# Side-chain substitutions in a nanobody designed against KhpA

The target is the bacterial RNA-binding protein KhpA: MEDLLKYILEQIASSPEKIKVERSDEEAATVFTINAKDEDKGKIIGKGGKNIKAIRDIVSIIARKENKRVFLKVE

The starting nanobody, numbered sequentially along its chain, is: QVQLVESGGALVQPGGSLRLSCAASGFISSDAYMRWYRQAPGKEREWVAGMGDRDGTTSYEDSVKGRFTISRDDARNTVYLQMNSLKPEDTAVYYCNVLEYIDYWGQGTQVTVSS

Modelled complex:
Amino acid sequence: MEDLLKYILEQIASSPEKIKVERSDEEAATVFTINAKDEDKGKIIGKGGKNIKAIRDIVSIIARKENKRVFLKVE
Amino acid sequence: QVQLVESGGALVQPGGSLRLSCAASGFISSDAYMRWYRQAPGKEREWVAGMGDRDGTTSYEDSVKGRFTISRDDARNTVYLQMNSLKPEDTAVYYCNVLEYIDYWGQGTQVTVSS
């Protein structure tokens, strides 16, 4: 999951080398914290959050095997 | 933009019950991750409970399992924390948190459990 998320973000970003992903596990949820250059945050989120929601949906398909919900946070 | 307001904190005796409410102003997606945190004096804020989505999947910190229940009422745009069998170590400021792609935090409500 983390590798897929990072791959997608790197394809969107102008500065892919600045993409960092941190994983935090809770009992029934996994939260990925995304750090990116300020100019890339808008691209990752998209208008009205459309991009970040689509990215979450893709990653969540992979996460179904772990019976955990995936959430994305942009810092 | 979402604003969160907690209420329901009070002084109670050990063994008592409280229900905390977190009212949201603004739209909360059905996909939002809703959480309760608490911070006792001199300690770091700690996660207490989470509710992942509309399927009702919930999770709890070990010390509150079986005593606390997180729930939501979509019609009222409100998240609840039912706290039963309260203990003095549950004394803290309780914070509501909603995560879509950024964190939204309430200002907190004080719960004091005193013998």
């Amino acid at each position: 999951m983390e590798d897929l998320l990072k791959y997608i973000l790197e394809q969107i970003a102008s500065s892919p080398e600045k993409i960092k992903v941190e994983r935090s596990d809770e009992e029934a949820a996994t939260v990925f914290t995304i750090n990116a250059k300020d100019e890339d945050k808008g691209k990752i989120i998209g208008k009205g959050g459309k991009n970040i929601k689509a990215i979450r949906d893709i990653v969540s398909i992979i996460a179904r095997k772990e019976n955990k919900r995936v959430f994305l946070k942009v810092e | 933009q979402v604003q969160l307001v907690e209420s329901g904190g009070a002084l109670v005796q050990p063994g008592g019950s409280l229900r905390l409410s977190c009212a949201a102003s603004g739209f909360i997606s059905s996909d939002a991750y809703m959480r309760w945190y608490r911070q006792a004096p001199g300690k770091e804020r700690e996660w207490v409970a989470g509710m992942g989505d509309r399927d009702g999947t919930t999770s709890y910190e070990d010390s509150v399992k079986g005593r606390f229940t997180i729930s939501r009422d979509d019609a009222r745009n409100t998240v609840y924390l039912q706290m039963n069998s309260l203990k003095p170590e549950d004394t803290a400021v309780y914070y509501c948190n909603v995560l879509e792609y950024i964190d939204y935090w309430g200002q907190g409500t004080q719960v004091t459990v005193s013998s």

All structures and binding effects described here are computed, not measured.

## 1. Tyr33Gly

Substituting Tyr33Gly in CDR1 sharply decreases predicted affinity. The tyrosine hydrogen-bonds to the target's Glu26 and rests against that residue, Ala29, Val31 and Phe71. With glycine, the model cannot place the nanobody reliably, probably because both the ring that covers this largely nonpolar patch and its hydroxyl are gone. The starting design remains the baseline.

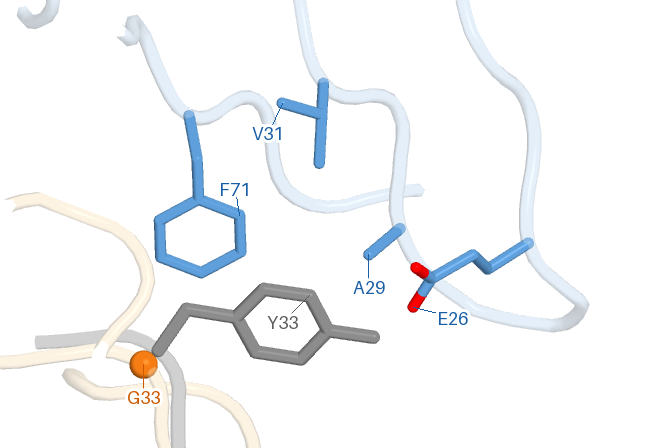
Tyr33Gly is laid onto the starting pose, with the old side chain in gray, the new residue in orange, and target Glu26, Ala29, Val31 and Phe71 in blue. Dashes in these pictures mark polar contacts in a single prediction; some don't hold up in repeat predictions, and the text doesn't count them.

## 2. Ala32Tyr, Gly52Arg, Ser59Arg, Glu100Gly

A variant combining Ala32Tyr in CDR1, Gly52Arg and Ser59Arg in CDR2, and Glu100Gly in CDR3 is far less likely to bind, by the model. In the baseline, Ala32 and Gly52 graze target Phe71, Ser59 lies against target Glu27, and Glu100 just reaches target Leu72. The variant yields no dependable complex and is discarded. Three bulky replacements may crowd the interface, but their individual effects cannot be separated.

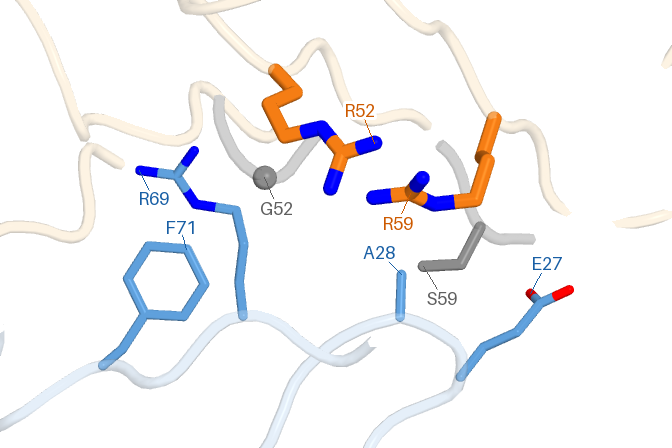
Ser59Arg and Gly52Arg appear with target Glu27, Ala28, Arg69 and Phe71.

## 3. Gly52Ala, Arg54Asp, Leu99Val, Glu100Asp

With Gly52Ala and Arg54Asp in CDR2, plus Leu99Val and Glu100Asp in CDR3, predicted affinity increases. Ala52 sets a methyl group against target Phe71, which glycine only skims. Arg54 has no lasting partner, whereas Asp54 forms a salt bridge with target Arg69.

The shorter Val99 keeps leucine's contact with target Lys73 but loses target Val31, and Asp100 gives up a marginal contact with target Leu72. Like charges also draw close: binder Arg35 to target Lys73, and binder Asp103 to target Glu75. The new packing and charge pair plausibly outweigh these costs, although no single substitution can take the credit. All four enter the baseline.

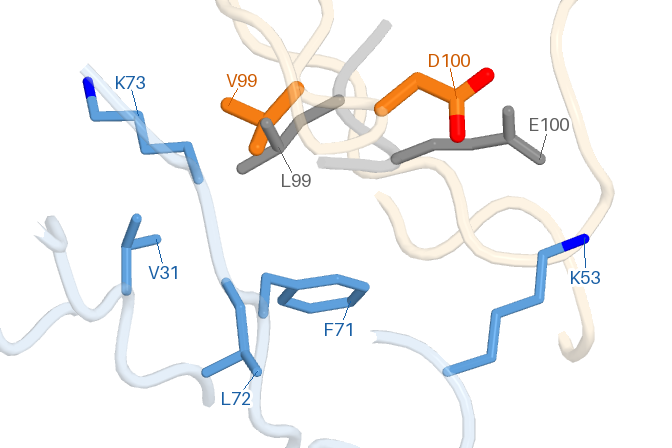
Leu99Val and Glu100Asp are shown with target Val31, Lys53, Phe71, Leu72 and Lys73.

## 4. Asp54Tyr

Asp54Tyr in CDR2 decreases predicted affinity. The salt bridge to target Arg69 disappears, and the neutral ring finds no stable contact in its place. This suggests that the charge pair is worth more here than added surface, and Asp54 stays.

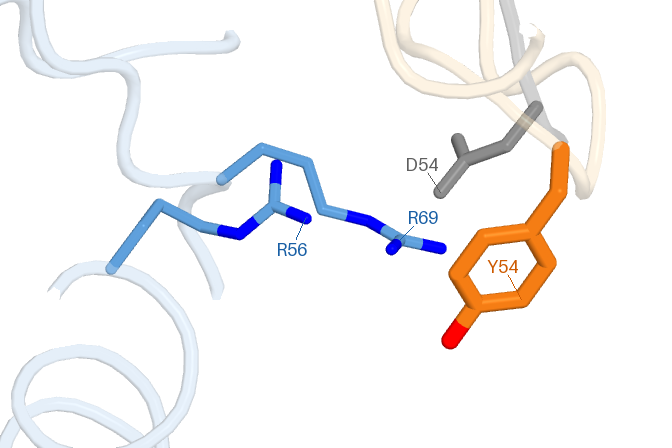
Asp54Tyr is drawn with target Arg56 and Arg69.

## 5. Asp103Glu

The CDR3 substitution Asp103Glu makes the nanobody more likely to bind, by the model. Both acids lie against target Lys73, form a salt bridge with it, and sit near the like charge of target Glu75. The contacts therefore do not explain the gain, though an extra methylene might let the carboxylate meet the lysine with less strain. Glu103 joins the baseline.

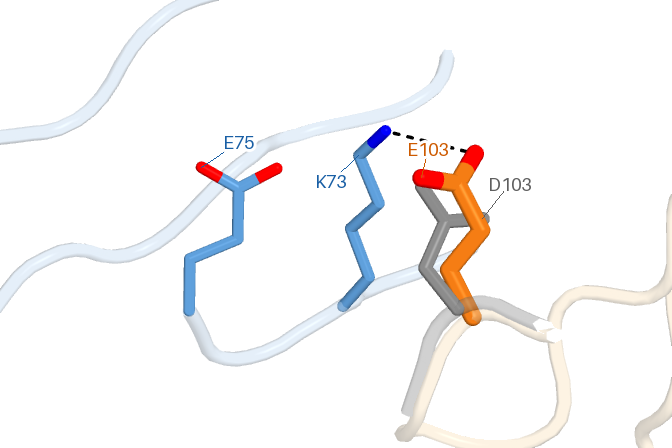
Asp103Glu appears beside target Lys73 and Glu75.

## 6. Glu103Tyr

At the same position, Glu103Tyr brings a large decrease in predicted affinity. Tyrosine cannot reproduce the salt bridge to target Lys73, and no convincing bound arrangement emerges. The lost charge is a likely cause, perhaps compounded by the ring's bulk. The baseline keeps glutamate.

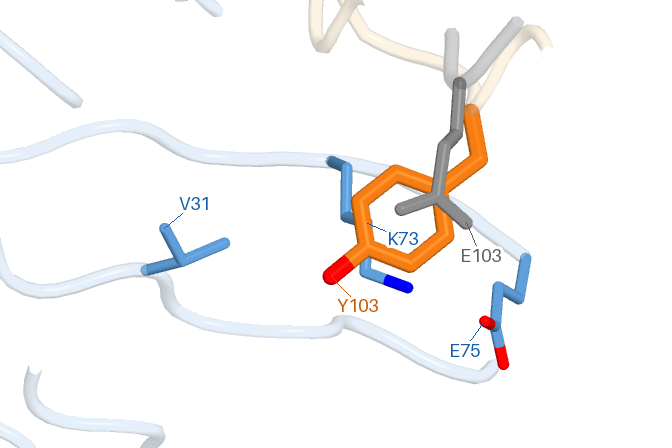
Glu103Tyr is shown with target Val31, Lys73 and Glu75.

## 7. Gly56Arg

Introducing Gly56Arg into CDR2 makes binding less likely, by the model. Neither residue holds a contact with the target, but binder Thr57 parts from target Arg69, and binder Ser59 from target Ala28. Glycine tolerates unusual backbone angles, so it may support the loop shape that positions these neighbours. It is retained.

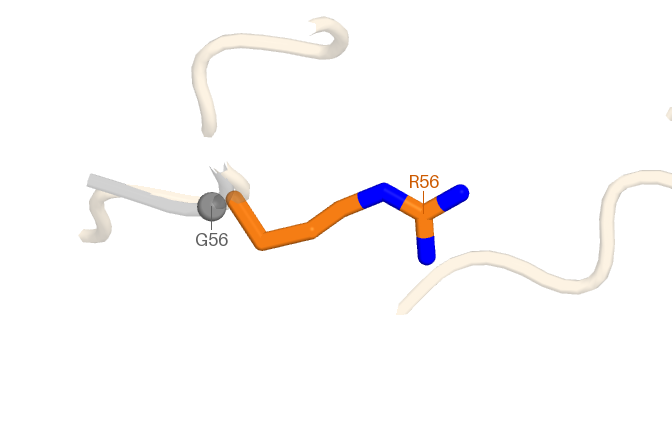
The binder's Gly56Arg substitution is shown with no target residue near enough to draw.

## 8. Met34Leu, Ala52Pro, Val99Leu, Glu103Ser

When Met34Leu in CDR1 and Ala52Pro in CDR2 accompany Val99Leu and Glu103Ser in CDR3, predicted affinity decreases steeply. Position 34 stays out of the interface. Pro52 reaches target Arg69 as well as Phe71, and Leu99 regains target Val31. Ser103 still touches target Lys73, but without a salt bridge.

Elsewhere, binder Asp53 replaces Asp54 as a partner of target Arg69, and framework Trp47 loses its hydrogen bond to target Glu26. The added packing apparently fails to offset the disturbed polar contacts, and none of the four is kept.

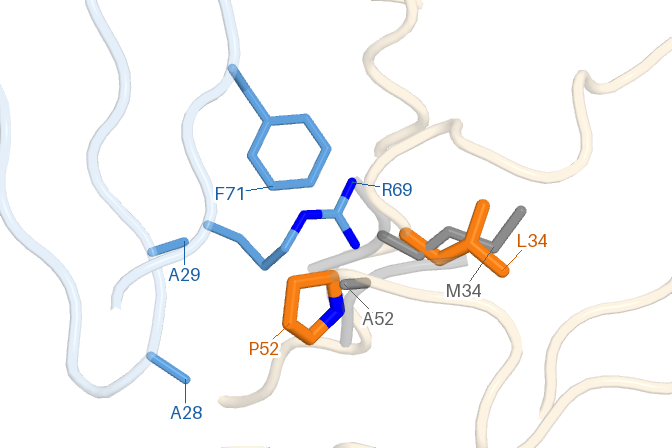
Ala52Pro and Met34Leu appear with target Ala28, Ala29, Arg69 and Phe71.

## 9. Ala32Leu

Ala32Leu in CDR1 leaves the nanobody much less likely to bind, by the model. Despite its size, leucine only brushes target Phe71, as alanine does. Binder Trp47 separates from target Glu26, and binder Asp55 packs against target Arg69 in place of Thr57. The larger side chain may shift the surrounding structure without filling any useful space. Ala32 remains.

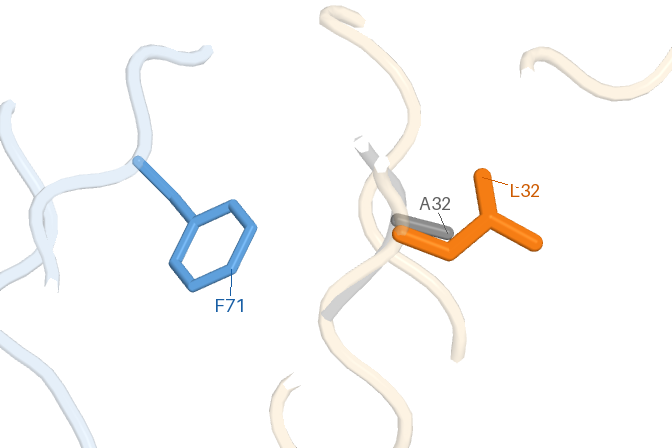
Ala32Leu is drawn beside target Phe71.

## 10. Ile102Leu

With Ile102Leu in CDR3, predicted affinity decreases. Both isomers make only glancing contact with target Val74. Binder Tyr101 gains target Ile45 and Gly49, but in the framework, Trp47 loses target Glu26 and Tyr60 loses its backbone hydrogen bond to target Glu27. Moving the side chain's branch point may tilt the nanobody away from that acidic loop. The baseline is unchanged.

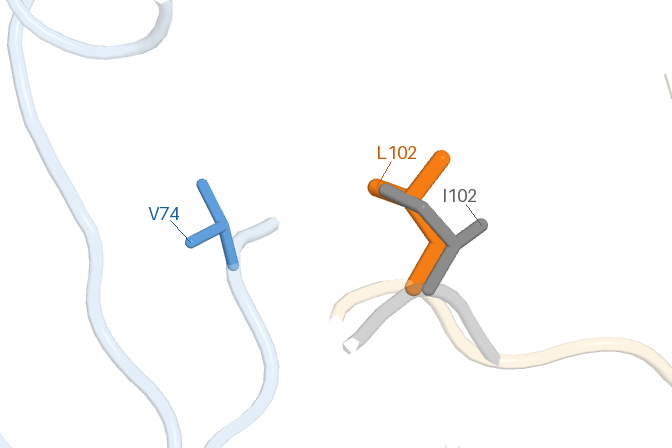
Ile102Leu is shown next to target Val74.

## 11. Asp54Gln, Asp55Tyr, Ser59Ile, Glu103Asp

Together, Asp54Gln, Asp55Tyr and Ser59Ile in CDR2 and Glu103Asp in CDR3 make binding far less likely, by the model. In the baseline, Asp54 and Asp55 both pair with target Arg69, Ser59 fits against target Glu27 and Ala28, and Glu103 pairs with target Lys73. The variant has no trustworthy placement to compare and is dropped. Neutralizing both partners of the arginine is a plausible cause, though the other substitutions may contribute.

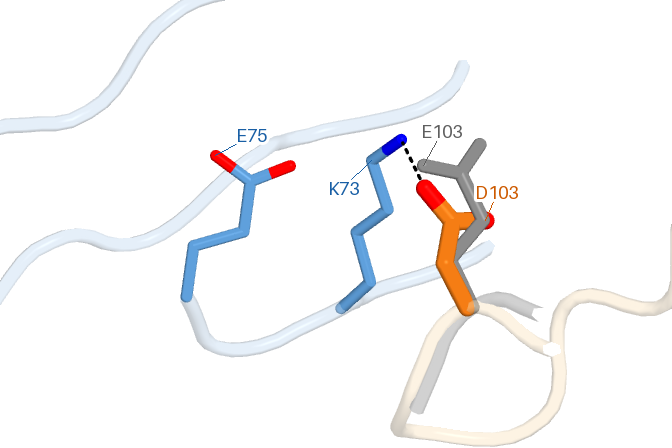
Glu103Asp appears with target Lys73 and Glu75.

## 12. Thr57Val, Val99Leu, Asp100Gln, Glu103Asp

Combining Thr57Val in CDR2 with Val99Leu, Asp100Gln and Glu103Asp in CDR3 greatly decreases predicted affinity. Valine, which has a methyl in place of threonine's hydroxyl, leaves target Arg69 and only skims target Ala28. Binder Ser59 also loses that alanine. Leu99 adds target Val31, position 100 still lacks a partner, and Asp103 keeps the bridge to target Lys73.

Reversing the gain of variant 5 probably accounts for part of the decrease, and looser CDR2 packing may add to it. The baseline stands.

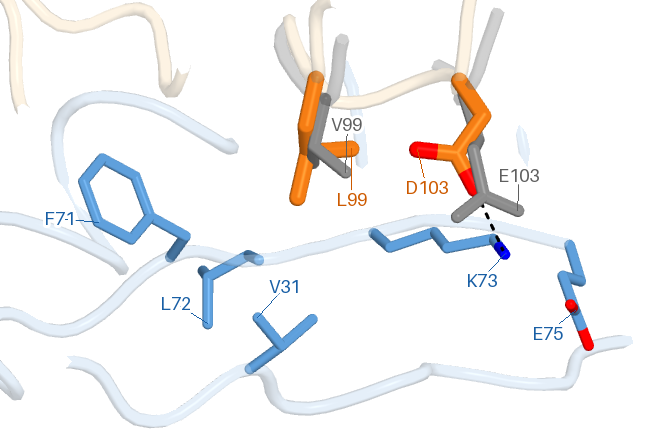
Val99Leu and Glu103Asp are drawn with target Val31, Phe71, Leu72, Lys73 and Glu75.

## 13. Asp31His

After Asp31His in CDR1, predicted affinity decreases sharply. Aspartate forms a salt bridge with Arg56 on a target helix, whereas the mostly neutral histidine merely leans on target Lys53 and Arg56. Binder Asp54 picks up a bridge to that arginine, while binder Thr57 and Ser59 lose their packing against target Arg69 and Ala28, respectively. Both the missing charge and the shift in CDR2 may matter. Asp31 is kept.

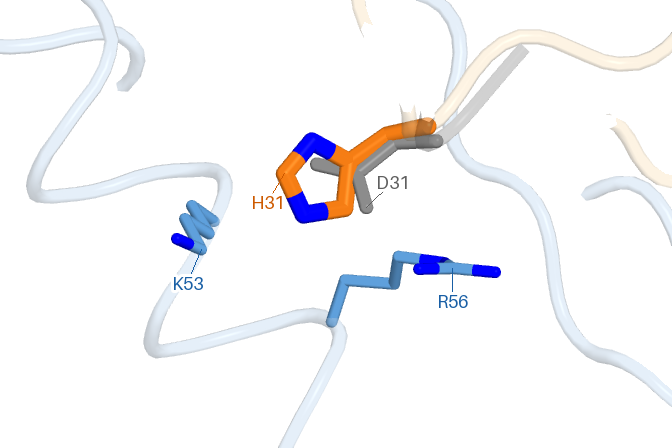
Asp31His is shown with target Lys53 and Arg56.

## 14. Glu103Ser

On its own, Glu103Ser in CDR3 makes the design less likely to bind, by the model. The short, neutral serine hardly reaches target Lys73, and binder Tyr101 trades target Arg56 and Leu72 for Ile45 and Gly49. The loss is milder than with tyrosine, consistent with a site that favors negative charge and tolerates a small residue better than a ring. Glu103 stays.

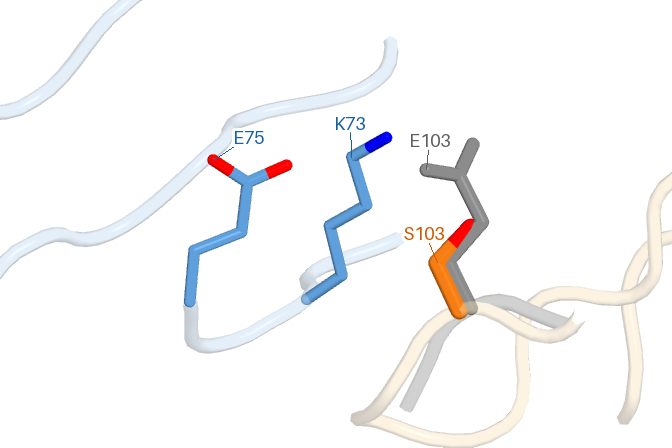
Glu103Ser appears alongside target Lys73 and Glu75.

## 15. Asp54Glu

Asp54Glu in CDR2 produces a large decrease in predicted affinity. Although the charge is preserved, glutamate makes no persistent target contact. Binder Asp53 engages target Arg69 instead, binder Thr57 leaves that arginine, and binder Trp47 detaches from target Glu26. The same lengthening that helps at position 103 seems to spoil the geometry here, so the baseline retains aspartate.

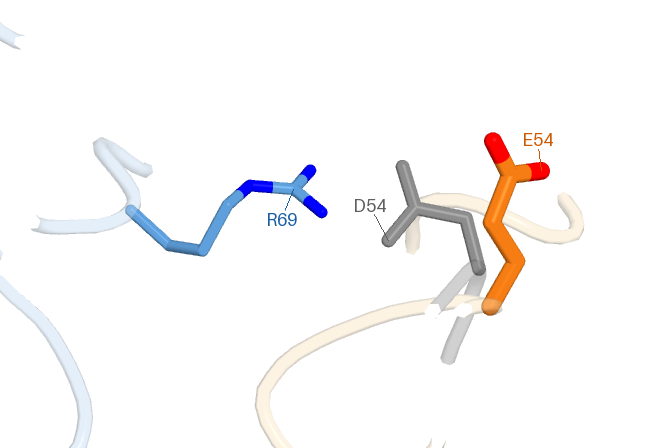
Asp54Glu is drawn with target Arg69.

## 16. Asp31Lys, Arg35Lys, Asp54Tyr, Thr57Tyr

A variant carrying Asp31Lys and Arg35Lys in CDR1 with Asp54Tyr and Thr57Tyr in CDR2 is less likely to bind, by the model. Lys31 has a backbone hydrogen bond to target Arg56 in place of the salt bridge, and Tyr54 forfeits the bridge to target Arg69. Lys35 preserves the pairing with target Glu26, although binder Trp47 moves from that residue to target Glu27.

Tyr57 extends threonine's contact with target Arg69 to Ala28, and binder Asp53 gains a bridge to target Arg56. These additions may cushion the losses, but the variant is not carried forward.

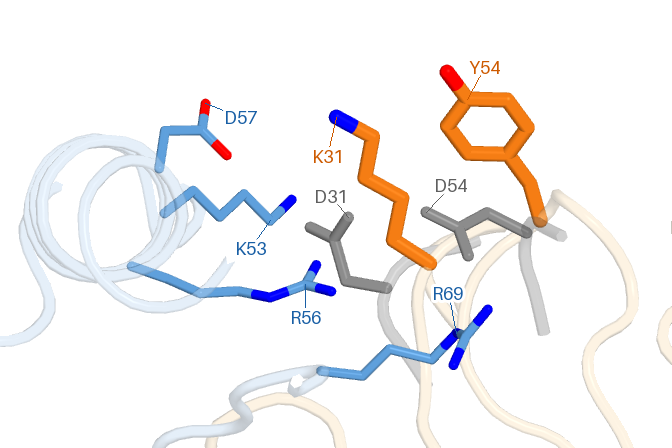
Asp31Lys and Asp54Tyr appear with target Lys53, Arg56, Asp57 and Arg69.

## 17. Asp53Asn

With Asp53Asn in CDR2, predicted affinity increases. Asp53 pairs with target Arg69 in the starting design but has no regular partner in the baseline, and neither does asparagine. Direct contacts thus offer no explanation. Possibly the neutral amide eases repulsion beside binder Asp54 and Asp55 while keeping a similar shape. The substitution is adopted.

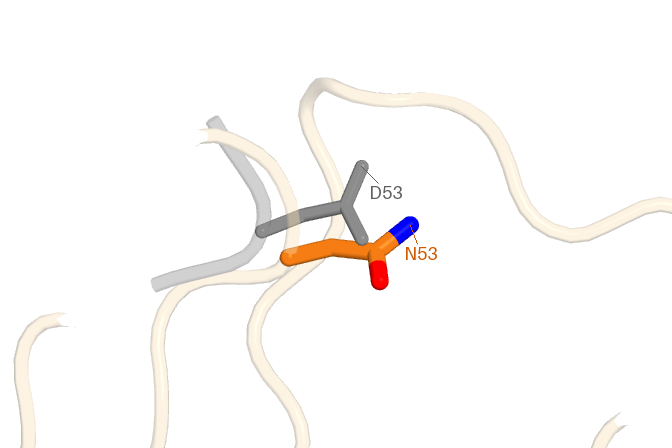
Asp53Asn is shown with no target residue within drawing range.

## The resulting design

Variant 17 is the best overall, with predicted affinity greatly increased over the start. It carries Gly52Ala, Asp53Asn, Arg54Asp, Leu99Val, Glu100Asp and Asp103Glu, and its interface is modelled with confidence.

Its sequence is: QVQLVESGGALVQPGGSLRLSCAASGFISSDAYMRWYRQAPGKEREWVAGMANDDGTTSYEDSVKGRFTISRDDARNTVYLQMNSLKPEDTAVYYCNVVDYIEYWGQGTQVTVSS

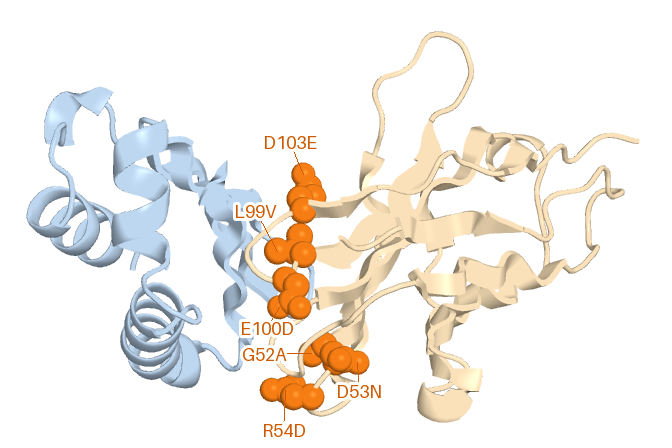
The whole complex shows KhpA in pale blue and the nanobody in pale orange, with side chains that differ from the start as orange spheres.

## What KhpA wants from a binder

The predictions favor acids of suitable length opposite the target's basic residues: Asp31 for target Arg56, Asp54 and Asp55 for target Arg69, and Glu103 for target Lys73. At binder position 53, neutral asparagine is preferred to an unpaired acid.

Two binder tyrosines supply much of the modelled packing. Tyr33 covers target Ala29, Val31 and Phe71. Tyr101 lies against target Ile52, Lys53, Arg56 and Leu72, and its backbone hydrogen-bonds to that of target Val74. Around them, the favored design has compact residues: Ala32, Ala52, Gly56, Thr57, Ser59 and Val99.

The target's acidic loop is met by hydrogen-bond donors and positive charges, with binder Tyr33, Arg35 and Trp47 at target Glu26, and binder Tyr60 and Lys65 at target Glu27. Several disfavored variants loosen these contacts through substitutions elsewhere.

The predictions argue against stripping the ring from binder position 33, neutralizing the paired acids, or adding bulk at binder positions 32 and 56. Even conservative substitutions such as Asp54Glu and Ile102Leu decrease predicted affinity, so each side chain appears to need a suitable length and shape as well as suitable chemistry.